# Side-chain recognition between a nanobody and a YdhG-like protein

The target is a YdhG-like domain-containing protein.

Target sequence: MGKSVHDLLYDIRQLGEMQFRIIEAVRAVTMETIAPLEEEVKYGGILFTSGVQFGGVFAYKEHVSVEFSQGAKLDDRYGLLEGTGKGRRHLKLRSLSDISAKKLAFYLPLALQAARNCA

Starting nanobody, numbered sequentially along the chain: QVQLVESGGGSAQPGGSLRLSCAVSGSGPNVLVVGWFRQAPGKQRELVARIVPEGGFTNYADSVKGRFTISRDNGWNTVYLQSNSLKPEDSAVYYCNVFALNLALETFYRYWGQGTQVTVSS

Structure prediction before any mutation:
């Protein structure tokens, strides 16, 4: 029985309006590109599941991070993913324009595909 | 303002084909997802197909897989739905839908076309 997404978003808005707006945008794009989508508040962020957990979104003091559980295995043709481990990669978003500039809608379906291939 | 113009509807016999077009024009917003939806009389509007212009990822309703193909031109100004092997149950008004980010207004917009009728004789 964890914190609701609504309650988490209220807390994030108190951290910063920019972080709140970016997280809402990430949720909107994820809902539009991934179906079905389940959200769970965990680790201070929102985890994304569609049959398998494939990523999440986390607000920090100066950015929002979109995490991809198996990002190391997806086609990163634009070279925009960050991270150095064996699986997880992320995008750092600092404004709403980064939603488009960092190709979030491109990466989300690939991230789910990569997670499904590893499950 | 984003403007959507659907075309290509009409009548078909079972087994026939129609190609629907959605011309997307206007200024400002980043188009993130384009979809085709349909609504038959007395039923809820349902997703038929969607495409993410960046990268070309597509997704289809189970009822049309293998028969319908969504695609776009190089400039993503026009999105097509090639509807093959038509059945009477495909009869519906087909709507184009655009999900876009408008950076100037810092919000998301969902734009709907006016619809184009597809009628497949029984």
């Amino acid at each position: 029985m964890g914190k609701s997404v609504h309650d988490l978003l209220y807390d994030i808005r108190q951290l910063g309006e920019m972080q709140f707006r970016i997280i809402e945008a990430v949720r909107a794009v994820t809902m539009e590109t991934i179906a079905p989508l389940e959200e769970e508040v965990k680790y201070g962020g929102i985890l994304f599941t569609s049959g398998v957990q494939f990523g999440g979104v986390f607000a920090y003091k100066e950015h929002v991070s979109v995490e991809f559980s198996q990002g190391a295995k997806l086609d990163d043709r634009y070279g925009l993913l960050e991270g150095t481990g064996k699986g997880r990669r992320h995008l750092k978003l600092r404004s709403l324009s980064d939603i488009s500039a960092k190709k979030l809608a491109f990466y989300l379906p690939l991230a789910l595909q990569a997670a499904r291939n590893c499950a | 303002q984003v403007q959507l113009v659907e075309s290509g509807g009409g009548s078909a016999q079972p087994g026939g084909s129609l190609r629907l077009s959605c011309a997307v024009s206007g200024s400002g917003p980043n188009v993130l997802v384009v979809g085709w939806f349909r609504q038959a009389p007395g039923k809820q509007r349902e997703l038929v197909a969607r495409i993410v212009p960046e990268g070309g990822f597509t997704n289809y309703a189970d009822s049309v897989k293998g028969r319908f193909t969504i695609s776009r031109d190089n400039g993503w100004n026009t999105v097509y739905l090639q509807s093959n092997s038509l059945k009477p149950e495909d009869s519906a008004v087909y709507y184009c839908n655009v999900f876009a980010l408008n950076l100037a207004l810092e919000t998301f917009y969902r734009y709907w076309g006016q619809g184009t009728q597809v009628t497949v004789s029984s």

All structures and effects on binding described here are computed predictions, plausible estimates at best, and none has been measured.

## 1. F99→Y

In the binder's CDR3, F99 rests against target A28, V29 and E32. With tyrosine in its place, predicted affinity decreases. The ring keeps the same partners, but binder L101 and E106 lose their packing against target I99 and L96. Accommodating the hydroxyl may shift the loop.

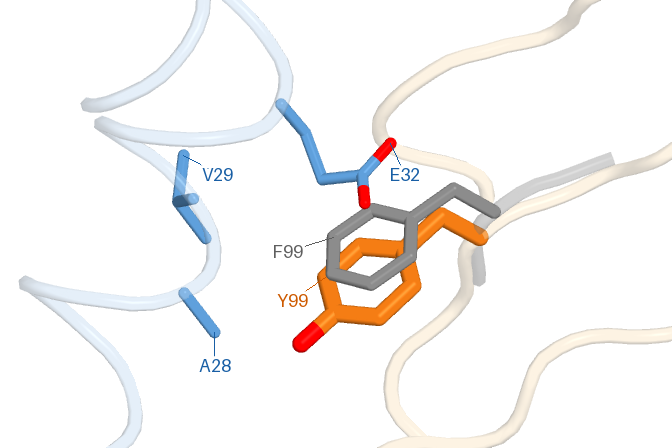
F99→Y beside target A28, V29 and E32, with the old side chain gray, the new one orange and target residues blue. Throughout, dashed lines are the polar contacts of just the one model drawn; the discussion ignores those that don't recur across predictions.

## 2. V33→Y and E106→Q

Binder V33, in CDR1, touches target E32, while E106, in CDR3, forms a salt bridge with target R21 and contacts L96. Predicted binding is greatly reduced. No reliable bound arrangement emerges, so crowding by tyrosine and loss of the charge pair both remain possible causes.

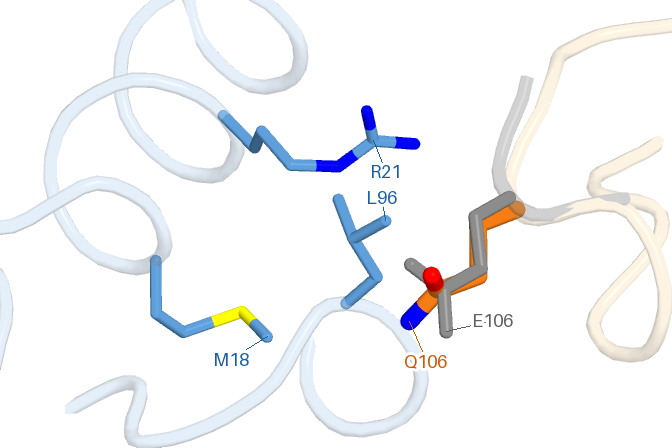
E106→Q with target M18, R21 and L96.

## 3. V52→H

V52, in the binder's CDR2, lies against target A105. Histidine is predicted to weaken binding severely, and the nanobody cannot be placed with confidence. A polar ring probably fits poorly against this small nonpolar patch.

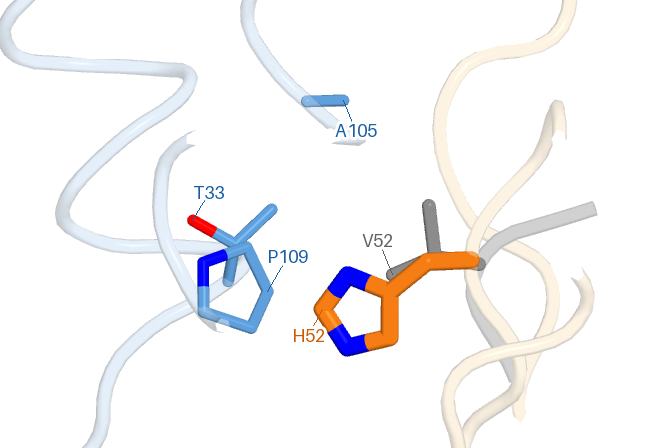
V52→H with target T33, A105 and P109.

## 4. F99→V and L103→P

Binder F99 covers target A28, V29 and E32, and L103, also in CDR3, meets target L96 and S97. The candidate comes out far behind in the prediction. Valine retains only E32, and proline merely grazes S97. Both substitutions remove packing, and proline may also distort the loop.

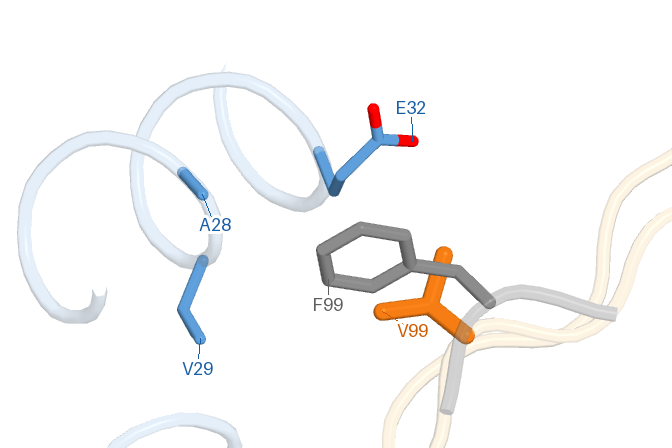
F99→V with target A28, V29 and E32.

## 5. F57→L

The binder's CDR2 sets F57 against target P109. Leucine is inferior by the score, although it keeps P109 and also reaches target L110. Aromatic faces often pair well with proline rings, which may be what leucine cannot reproduce.

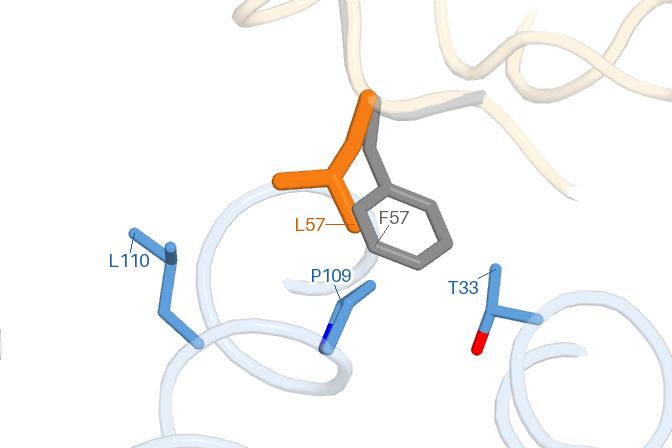
F57→L with target T33, P109 and L110.

## 6. F99→V and L105→V

Binder F99 spans target A28, V29 and E32, whereas L105, further along CDR3, only brushes target R21. Predicted affinity decreases sharply, leaving no dependable model of the complex. Loss of the ring is the likelier cause, though neither substitution is tested alone.

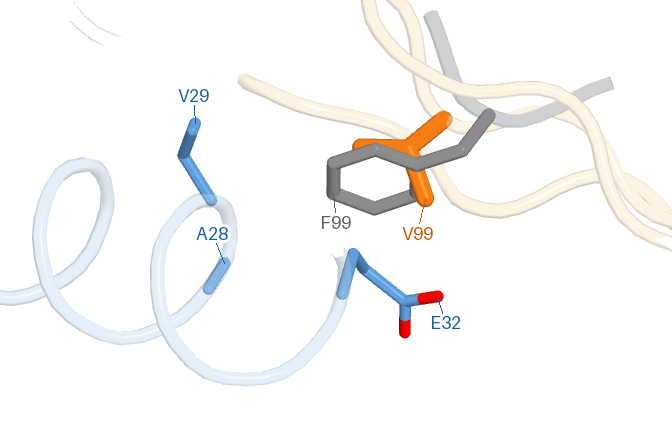
F99→V beside target A28, V29 and E32.

## 7. V52→T

Threonine replaces binder V52, next to target A105, exchanging a methyl for a hydroxyl. Predicted binding is greatly reduced. The A105 contact survives, but binder E54 loses its hydrogen bond to target Y78 and its packing against F106. Since the side chain's shape hardly changes, polarity seems to be the difficulty.

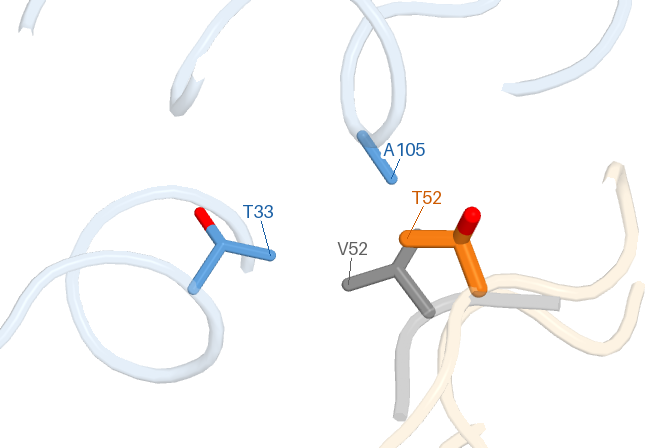
V52→T with target T33 and A105.

## 8. F99→N and R110→H

Both CDR3 residues engage target E32: R110 through a salt bridge, and F99 through packing that extends to A28 and V29. The pair of substitutions is predicted to weaken binding. Asparagine hydrogen-bonds to E32 but leaves A28 and V29, and histidine scarcely reaches E32. The new bond apparently cannot repay these losses.

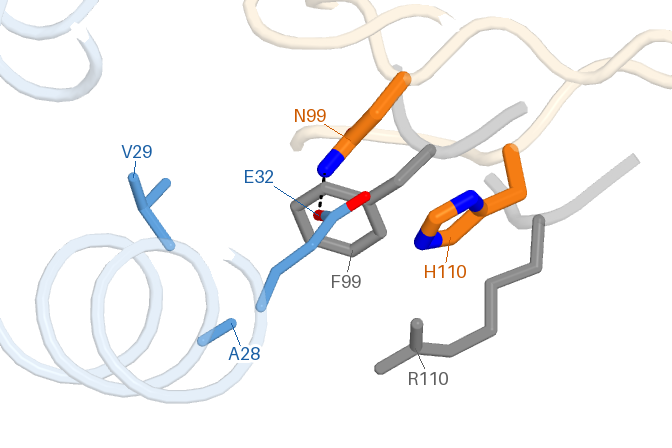
F99→N and R110→H with target A28, V29 and E32.

## 9. L103→R

Binder L103 sits against target L96 and S97. Arginine comes out behind in the prediction. It leaves L96 and only skims S97, suggesting that a long, charged side chain is a poor match for this spot.

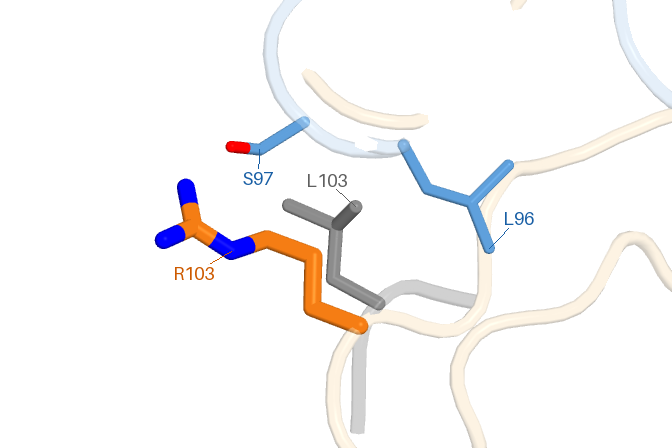
L103→R with target L96 and S97.

## 10. R50→T and R110→Y

Binder R50, in CDR2, hydrogen-bonds to the backbone of target E32, while R110 pairs with its carboxylate. Predicted affinity decreases. Tyrosine still lies against E32, but threonine makes only glancing contact with target E32 and T33. Losing the backbone bond, or both positive charges around the glutamate, may be responsible.

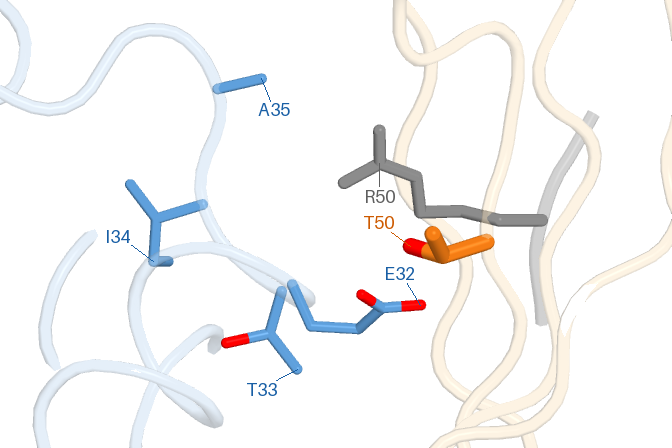
R50→T with target E32, T33, I34 and A35.

## 11. L103→Y

An aromatic ring replaces binder L103 beside target L96 and S97. The candidate is inferior by the score. Tyrosine keeps only S97, while binder L101 picks up L96. Like arginine, tyrosine may be too large to settle here.

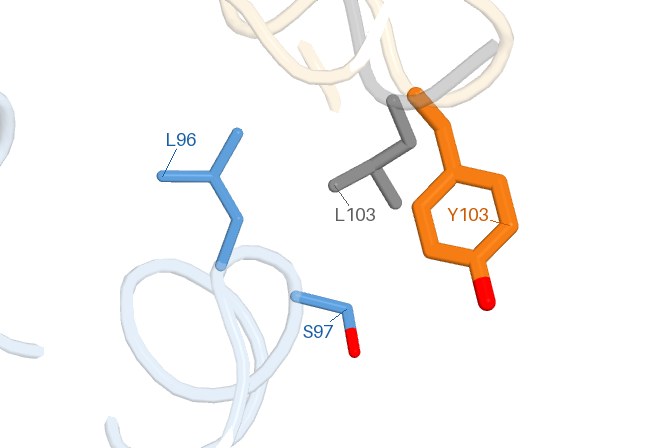
L103→Y with target L96 and S97.

## 12. V52→I and R110→Y

Binder V52 contacts target A105, and R110 forms its salt bridge with target E32. Predicted affinity increases, and both substitutions enter the baseline.

Isoleucine spans target T33, A105 and P109, while tyrosine both lies against E32 and hydrogen-bonds to it. The extra carbon plausibly fills space without the polarity of threonine or histidine. Unlike candidate 10, this one also keeps binder R50 beside E32. Neither substitution is tested alone, so the gain belongs to the pair.

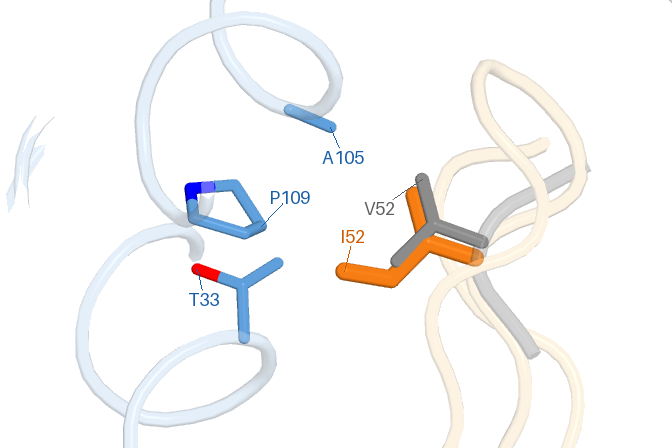
V52→I with target T33, A105 and P109.

## 13. L105→R

In the new baseline, binder L105 has no persistent partner on the target. With arginine, predicted binding is essentially unchanged, and the baseline keeps leucine. Arginine finds no lasting contact either, which probably explains the tolerance.

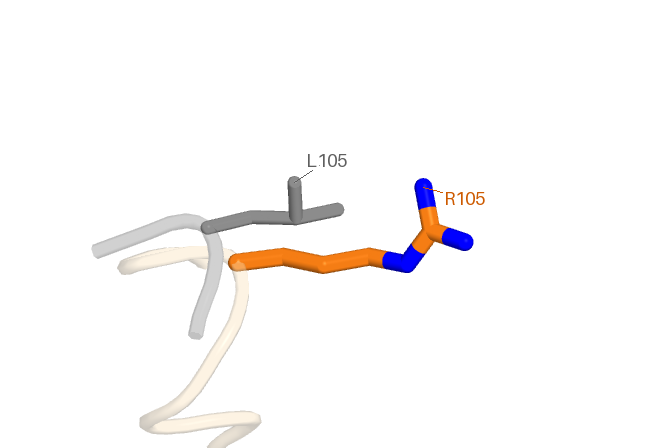
L105→R, with no target residue near enough to be drawn.

## 14. L103→T

Binder L103 still touches target L96 and S97. Threonine comes out about level in the prediction and is not adopted. It holds only S97, while binder E106 gains a backbone hydrogen bond to target R21. Direct contact with L96 thus seems dispensable here, and the earlier setbacks with arginine and tyrosine may owe more to bulk.

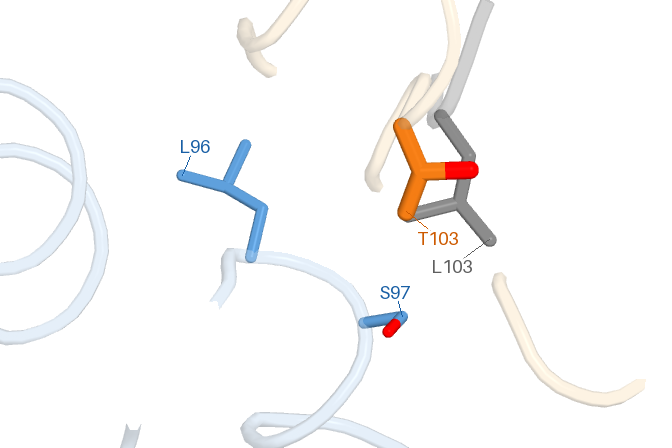
L103→T with target L96 and S97.

## 15. E54→Q

E54, in the binder's CDR2, forms a salt bridge with target K103, hydrogen-bonds to Y78 and leans on F106. With glutamine, predicted binding is reduced. It still touches K103 and has a backbone hydrogen bond with Y78, but the salt bridge and F106 contact disappear. The two side chains are similar in size, so the charge probably matters.

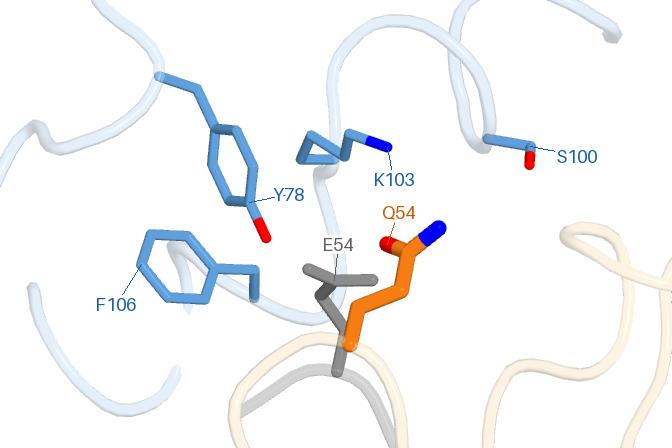
E54→Q with target Y78, S100, K103 and F106.

## 16. R50→H and F108→K

Binder R50 holds the backbone of target E32, and F108, in CDR3, lies along target E24, A25 and A28. Predicted affinity decreases. Histidine hardly reaches target E32 and T33, and lysine retains only A28. The shorter reach at 50 and the missing ring at 108 could each contribute.

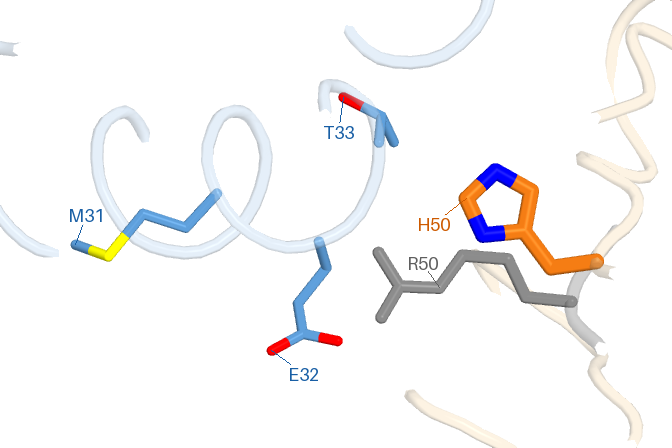
R50→H with target M31, E32 and T33.

## 17. F108→Y

This substitution adds a hydroxyl to binder F108, which faces target E24, A25 and A28. It is predicted to strengthen binding and joins the baseline. The ring stays on the two alanines but no longer packs against E24, and binder L32 gains contact with target S100. No hydrogen bond from the hydroxyl to the target appears, so the contacts do not clearly explain the gain.

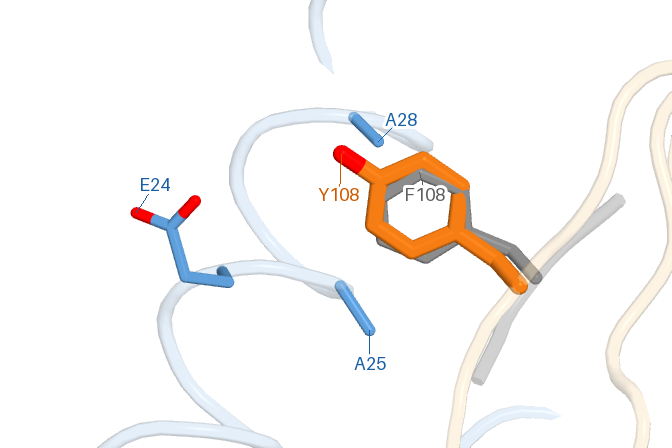
F108→Y with target E24, A25 and A28.

## 18. F99→Y and Y110→A

Binder F99 covers target A28, V29 and E32, and Y110 both touches and hydrogen-bonds to E32. The candidate is far inferior by the score, so the baseline stands. Y99 keeps the old ring's partners, but alanine has no stable contact, and binder L101 and L103 lose packing around target L96, S97 and I99. F99→Y alone costs less in the starting design, which suggests that removing Y110 adds to the penalty.

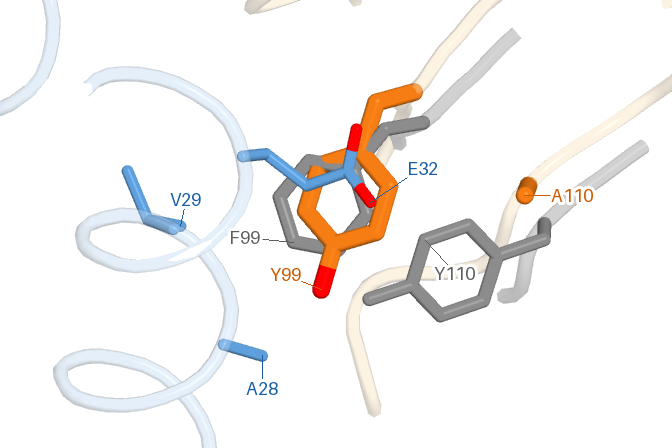
F99→Y and Y110→A with target A28, V29 and E32.

## The final design and what the target favors

The best design is candidate 17, which carries V52→I, F108→Y and R110→Y. It comes out far ahead of the starting nanobody in the prediction, with a confidently modelled interface.

Final sequence: QVQLVESGGGSAQPGGSLRLSCAVSGSGPNVLVVGWFRQAPGKQRELVARIIPEGGFTNYADSVKGRFTISRDNGWNTVYLQSNSLKPEDSAVYYCNVFALNLALETYYYYWGQGTQVTVSS

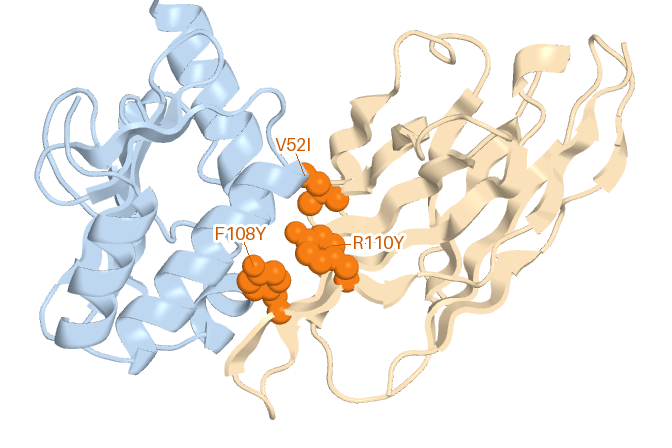
The final complex, with the target pale blue, the binder pale orange and the side chains that differ from the start as orange spheres.

Along the target helix bearing A25, A28, V29 and E32, the predictions favor aromatic binder side chains: phenylalanine at 99 and tyrosine at 108. The same added hydroxyl that helps at 108 hurts at 99. Target E32 is the polar focus. Binder R50 reaches its backbone and, in the final design, its charge, while Y110, favored together with I52, supplies packing and a hydrogen bond.

Around target A105 and P109, the predictions favor a branched, nonpolar residue at binder position 52 and an aromatic ring at 57. A negative charge at binder position 54 suits target K103. Binder E106 pairs similarly with target R21, though its contribution is never isolated. Binder L101 and L103 cover the patch at target L96, S97 and I99, with threonine also tolerated at 103, while position 105 appears peripheral.

The predictions argue against polar residues at binder position 52, bulky ones at 103 and a neutral amide at 54. They also disfavor combinations that shorten R50, strip the ring from 99 or 108, or leave position 110 unable to reach target E32.